Editing a minibinder against a Streptomyces DsbA family protein

Target, a DsbA family protein from Streptomyces: MSDSDISPAVLDVWCELQCPDCHQSLDDIRALRARYGDRLEIRLRHFPLEKHKHSYAAAQAAEEAAEQGKGWEYAEAVLARTEELGARGEQVLVAVAKELGLDAEEVDTALIDGRHMLIVDADQAEGKAIGVTGTPTYVIGGERLDGGKSQEGLRERIAEIADRLLAG

Starting binder: NLSPEIQKRLDEFVAYLKEQGIKYDDYSDRQKELAIYFLEFGLSPEKALARIQGYEEEAKALLQ

All structures and binding effects here are computed predictions, not measurements.

Step 1. The starting binder is the current lead. Its Y37, on helix 2, hydrogen-bonds to target Q60 and the backbone of target L111, and rests against target M117. Would Y37W make the binder better? Prediction: probably not; it looks worse. The variant cannot be placed reliably on the target. Tryptophan is bulkier and lacks the hydroxyl, and this version of the binder may be unable to accommodate that. Y37 stays.

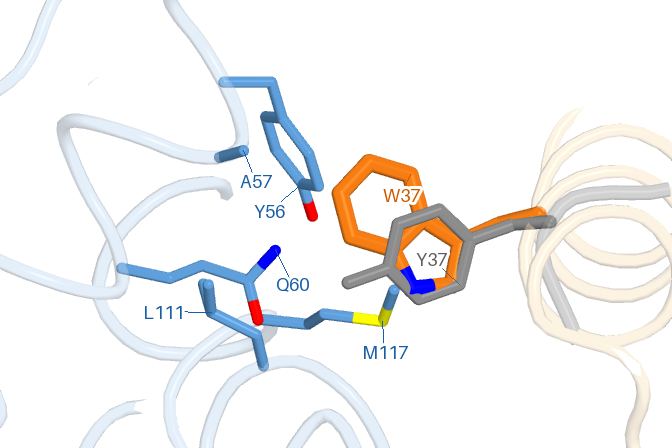
Y37W near target Y56, A57, Q60, L111 and M117, with the old side chain gray, the new one orange and target residues blue. In every panel, a dashed line is a polar contact in that particular model; the text follows the consensus of the predictions, so the two can differ.

Step 2. Binder R30, also on helix 2, forms a salt bridge with target D121 and a hydrogen bond with target Y56. Is complex formation favoured or disfavoured by R30W? Prediction: disfavoured. No dependable binding geometry emerges. An uncharged indole cannot replace the salt bridge, which suggests that the aspartate needs a positive partner here. R30 stays.

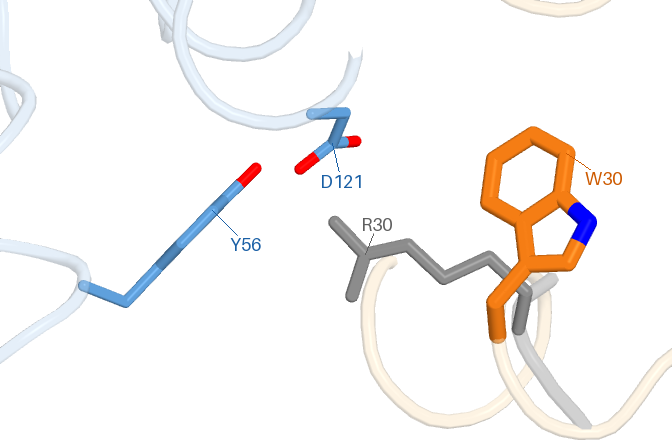
R30W, overlaid on the earlier design's pose, with target Y56 and D121.

Step 3. Binder F38, on helix 2, lies against target M117. Judge the F38Y variant: does binding to the target drop? Prediction: yes, it drops. The model leaves the complex uncertain. The only addition is a hydroxyl, so the site may lack room for it or a partner to repay its loss of water. The edit is discarded.

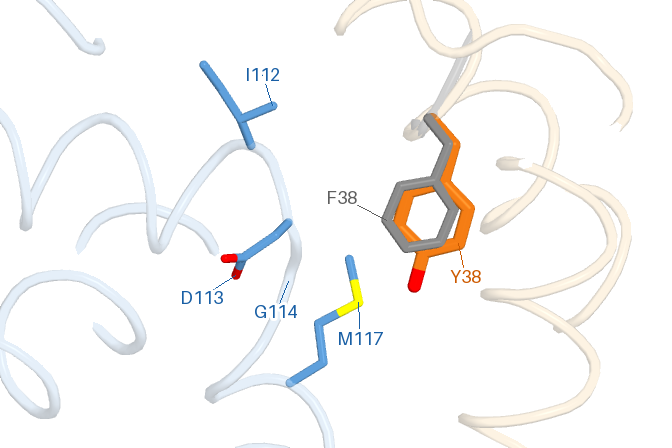
F38Y, overlaid on the earlier design's pose, with target I112, D113, G114 and M117.

Step 4. On binder helix 3, R51 touches target D113 and hydrogen-bonds to its backbone. Binder Y55 covers target M117, L118 and D121, hydrogen-bonding to the last, while binder L63 has no lasting contact. Hypothetically, would R51V+Y55H+L63V make binding worse or better? Prediction: worse. The variant has no trustworthy docked position. Valine cannot reach as arginine does, and histidine offers less greasy surface than tyrosine, but the blame cannot be divided. The current lead stands.

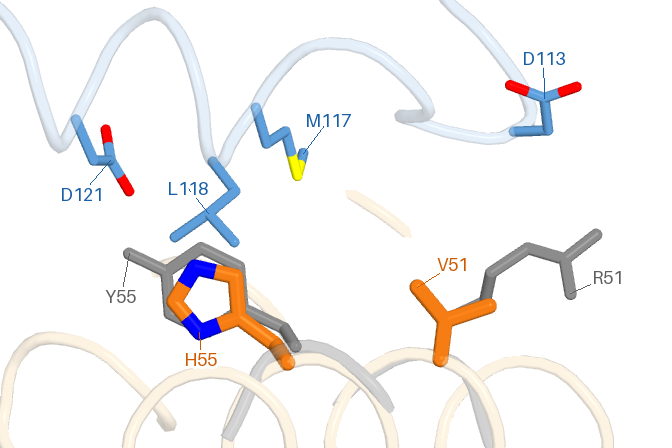
Y55H and R51V, overlaid on the earlier design's pose, with target D113, M117, L118 and D121.

Step 5. Binder L43, in a loop, only grazes target I112. Would L43N make the binder better? Prediction: probably, yes, and by a large margin. N43 hydrogen-bonds to the backbone of target I112. Nearby, binder F38 gains contact with target G114, while binder F41 loses touch with target I112. A small amide probably suits this spot because it satisfies an exposed backbone group, which leucine cannot do. This variant becomes the current lead.

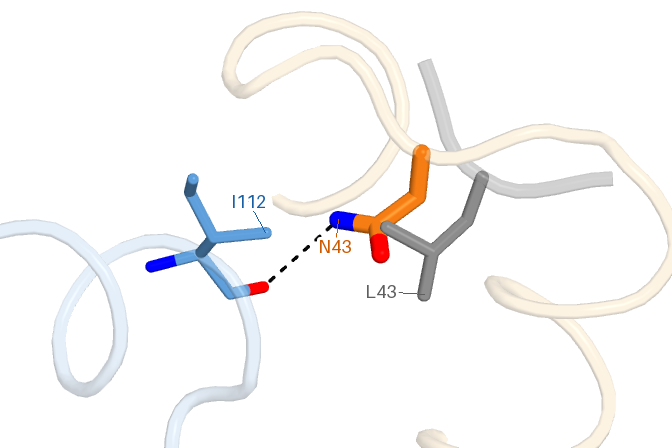
L43N beside target I112.

Step 6. Binder L34, on helix 2, leans on target M117, and binder N43 holds the target I112 backbone. Binder G54, on helix 3, makes no persistent contact. Is complex formation favoured or disfavoured by L34P+N43A+G54K? Prediction: strongly disfavoured. No convincing complex is found. Proline tends to break helices and alanine removes the loop's hydrogen bond, so either could be responsible. None of these edits is kept.

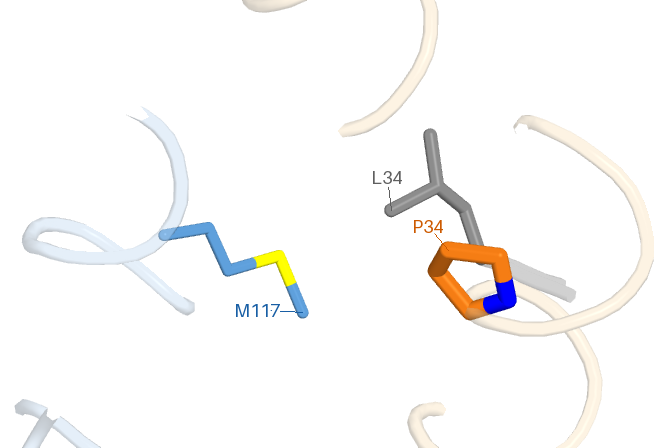
L34P, overlaid on the earlier design's pose, with target M117.

Step 7. With N43 in place, binder Y37 touches target Y56 and M117 and still hydrogen-bonds to target Q60 and the L111 backbone. Judge Y37W in this setting: does binding drop? Prediction: yes, it drops sharply. The binder's placement is again unreliable. The improved loop does not appear to be enough to accommodate the larger ring. Y37 stays.

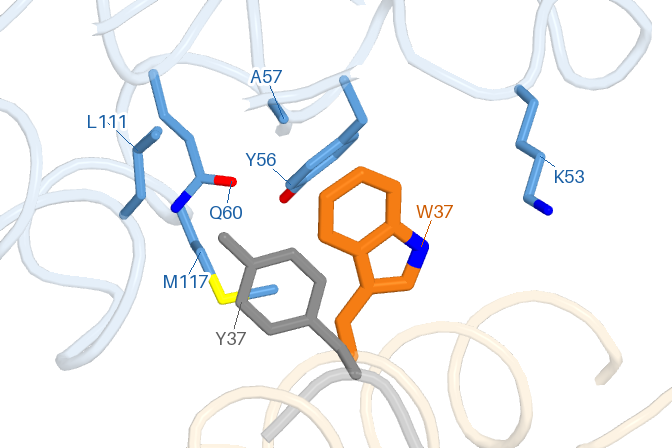
Y37W with target K53, Y56, A57, Q60, L111 and M117.

Step 8. Binder F38 sits against target G114 and M117, and binder N43 bonds to the target I112 backbone. Binder Y55 spans target M117, L118 and D121. Hypothetically, would F38A+N43A+Y55E make binding worse or better? Prediction: much worse. The model settles on no clear arrangement. The edits strip away aromatic surface, remove the loop's hydrogen bond and put a negative charge near target D121, all plausible costs. The current lead is unchanged.

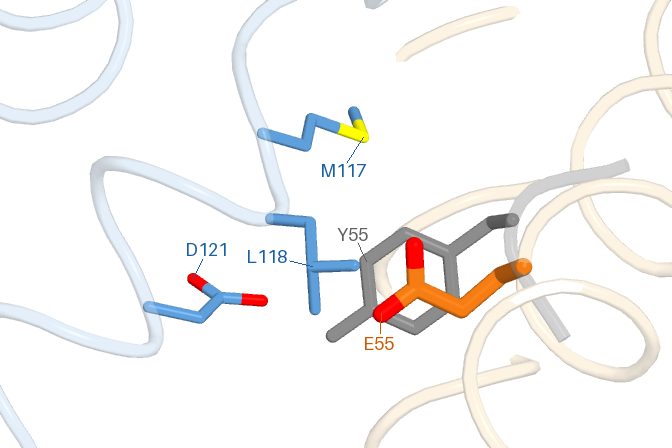
Y55E, overlaid on the earlier design's pose, with target M117, L118 and D121.

Step 9. Binder L34 contacts target M117, and binder F41, on helix 2, contacts target E90 and L111. Binder A59, on helix 3, just brushes target L118. Would L34F+F41Y+A59S make the binder better? Prediction: probably not; it looks unchanged. Each new side chain meets the same partners as the old one. These positions seem to tolerate such related residues, at least together. The edits are not carried forward.

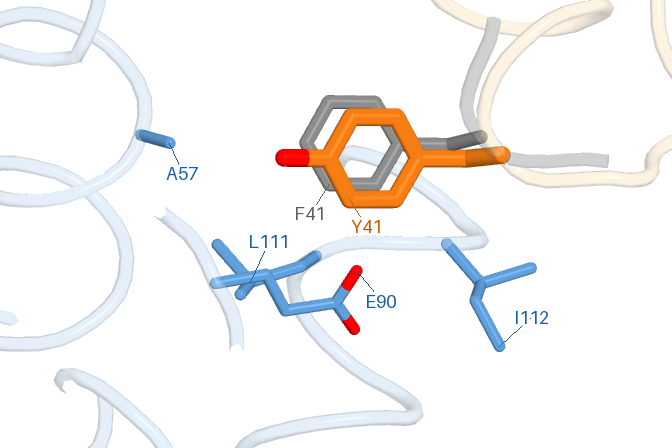
F41Y with target A57, E90, L111 and I112.

Step 10. In the current lead, binder R51 rests against target D113. Is complex formation favoured or disfavoured by R51Q? Prediction: disfavoured. Q51 hydrogen-bonds to the target I112 backbone, and binder F41 regains contact with I112, but position 51 no longer touches target D113. A long, positive side chain beside that aspartate may be worth more than the added hydrogen bond. R51 stays.

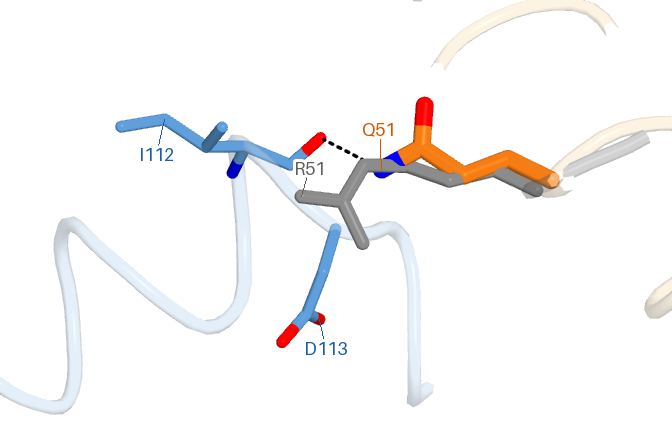
R51Q with target I112 and D113.

Step 11. The ring of binder F41 lies against target E90 and L111. Judge the F41R variant: does binding drop? Prediction: no, it holds steady. R41 forms a salt bridge with target E90 and gives up the contact with target L111. The charge pair and the lost nonpolar contact probably about cancel. The current lead keeps F41.

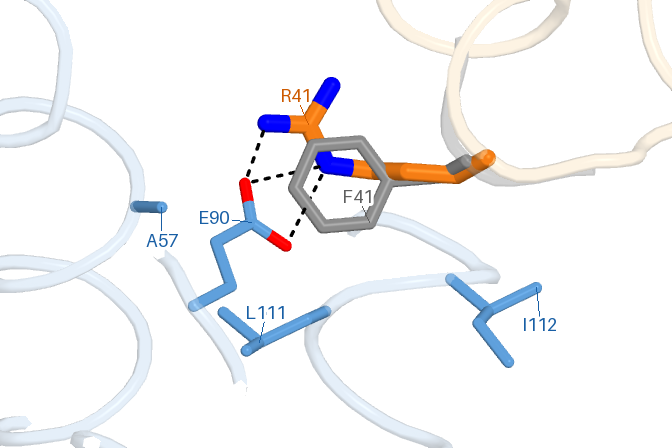
F41R with target A57, E90, L111 and I112.

Step 12. Binder R30 still pairs with target D121 and hydrogen-bonds to target Y56. Hypothetically, would R30K make binding worse or better? Prediction: better. K30 keeps the salt bridge, though the bond to Y56 is absent in this model. An unfavourable approach between binder E33 and target E50, both negative, also disappears. Unlike tryptophan, lysine preserves the charge, and the eased repulsion may explain the gain. This variant becomes the current lead.

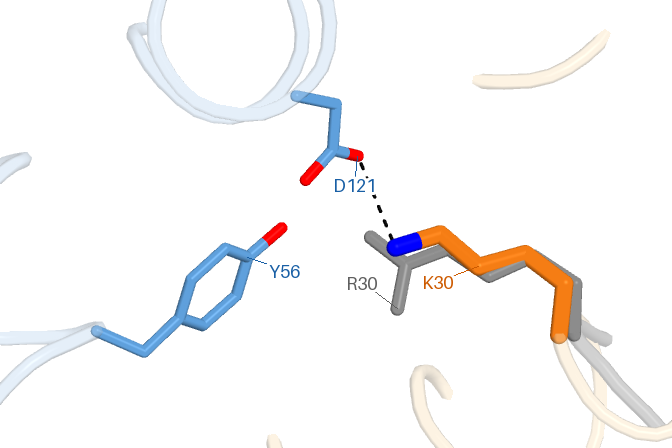
R30K with target Y56 and D121.

Step 13. Binder F38 now lies across target D113, G114 and M117. Would F38T make the binder better? Prediction: probably not; it looks far worse. The variant finds no secure position on the target. Short, branched threonine cannot cover the same surface. Since tyrosine also did poorly, the site seems to want both the size and the wholly nonpolar ring of phenylalanine. F38 stays.

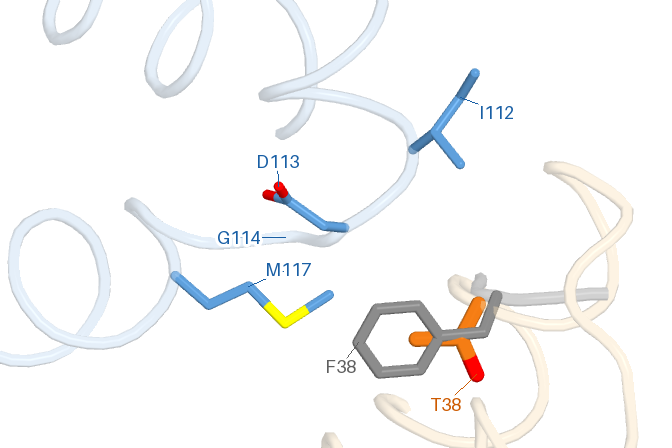
F38T with target I112, D113, G114 and M117.

Step 14. Binder Y37 touches target Y56, L111 and M117, with hydrogen bonds to target Q60 and the L111 backbone. Binder F41 meets target E90 and L111, and binder G54 has no regular partner. Is complex formation favoured or disfavoured by Y37W+F41R+G54K? Prediction: favoured. W37 fits against target Y56, A57, Q60, L111 and M117, keeping the backbone hydrogen bond but not the one to Q60. R41 forms a salt bridge with target E90 and touches target I112. K54 makes no stable contact, and binder E58 loses its contact with target L118. Flexible R41 may leave room for the indole that F41 did not, but K54 and K30 are also new since tryptophan was last tried, so the cause is uncertain. All three edits enter the current lead.

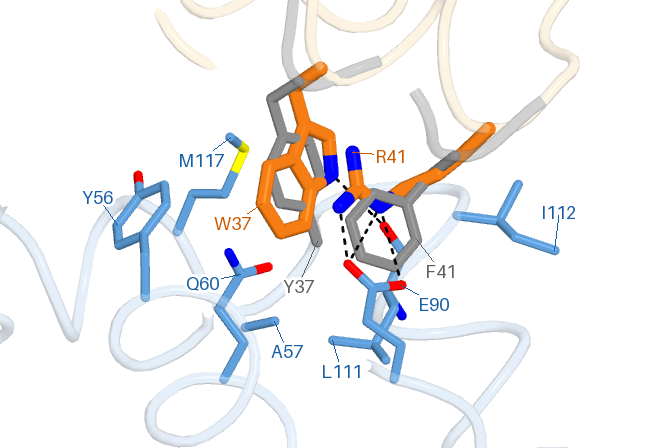
Y37W and F41R with target Y56, A57, Q60, E90, L111, I112 and M117.

Step 15. Binder W37 contacts target Y56, A57, Q60, L111 and M117 and bonds to the L111 backbone. Judge the W37Y variant: does binding drop? Prediction: yes, it drops. Tyrosine recovers the hydrogen bond to target Q60 and keeps the backbone bond, but loses the close fit against target A57, Q60 and L111. This isolates a benefit from tryptophan in the present setting, probably from filling the site more completely. W37 stays.

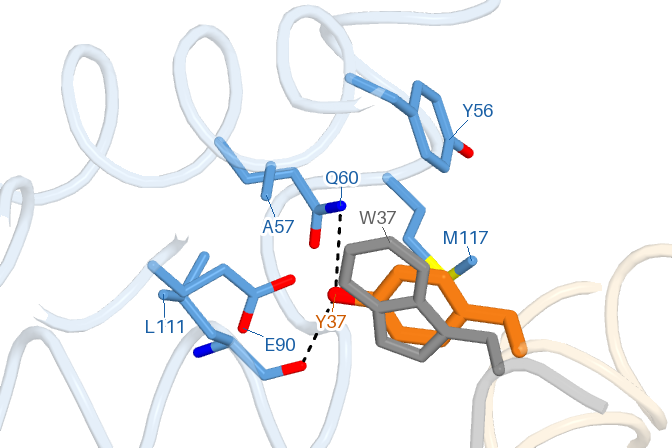
W37Y with target Y56, A57, Q60, E90, L111 and M117.

Step 16. Binder L34 rests on target M117, binder R41 pairs with target E90 and touches I112, and binder R51 meets target D113. Hypothetically, would L34Y+R41S+R51K make binding worse or better? Prediction: much worse. No credible complex is obtained. Serine cannot keep the salt bridge, tyrosine brings a hydroxyl toward the methionine, and lysine may not reproduce arginine's fit. Their separate effects are unknown, and the current lead stands.

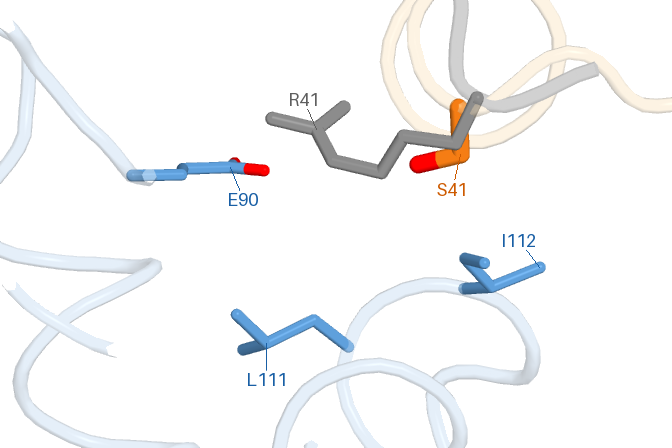
R41S with target E90, L111 and I112.

Step 17. Binder E33, on helix 2, only skims target Y56. Binder F38 covers target D113, G114 and M117, and binder R41 engages target E90 and I112. Would E33D+F38N+R41Y make the binder better? Prediction: probably not; it looks far worse. The docking is unresolved. Losing the F38 ring is a likely cause, given step 13, though removing the salt bridge or shortening E33 could contribute. The edits are discarded.

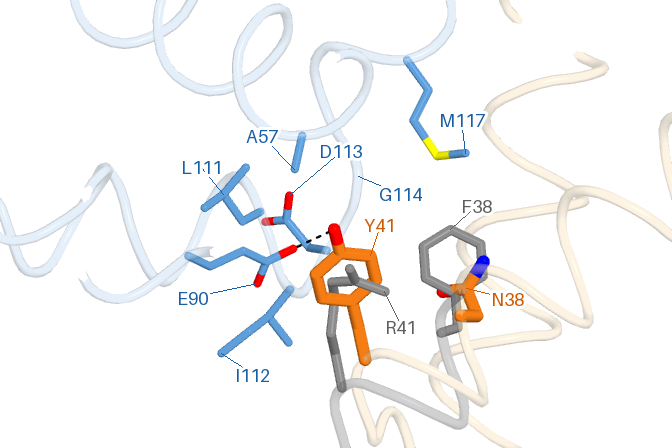
R41Y and F38N with target A57, E90, L111, I112, D113, G114 and M117.

The best design is the one from step 14, carrying R30K+Y37W+F41R+L43N+G54K. It is predicted to bind far better than the starting binder, with a confidently modelled interface.

Final binder: NLSPEIQKRLDEFVAYLKEQGIKYDDYSDKQKELAIWFLERGNSPEKALARIQKYEEEAKALLQ

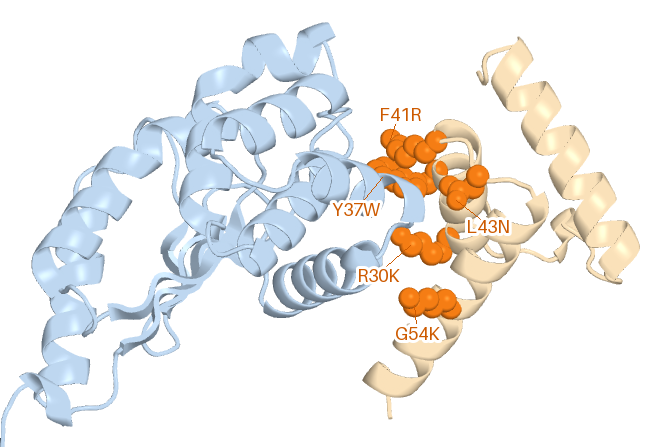
The whole final complex, with the target pale blue, the binder pale orange and the side chains that differ from the start as orange spheres.

The predictions favour a binder that surrounds target M117 with nonpolar and aromatic side chains, here L34, W37, F38 and Y55. Position 38 does best as phenylalanine. Position 37 favours tryptophan, reaching target Y56, A57, Q60 and L111, but only in the setting that includes K30, R41 and K54; in the earlier settings tyrosine does better. Binder Y55, A59 and L62 cover target L118, and Y55 also hydrogen-bonds to target D121, although none of these is tested alone.

Around this core, the predictions favour polar partners for the target's acids and backbone. Asparagine at binder position 43, bonding to the target I112 backbone, gives the largest predicted gain from a single edit. Lysine at 30 pairs with target D121 and, in the final model, also hydrogen-bonds to target Y56. Arginine suits 51, beside target D113, and arginine at 41 pairs with target E90, though it is neutral as a lone edit.

The predictions argue against shrinking F38 or adding a hydroxyl to it, and against trading the positive charge at 30 or 51 for the neutral residues tried. Proline in helix 2 and an acid at 55 appear only in combined edits that fare poorly, so avoiding them rests partly on general chemistry. An extra hydrogen bond is not favoured when it costs a better-fitting side chain.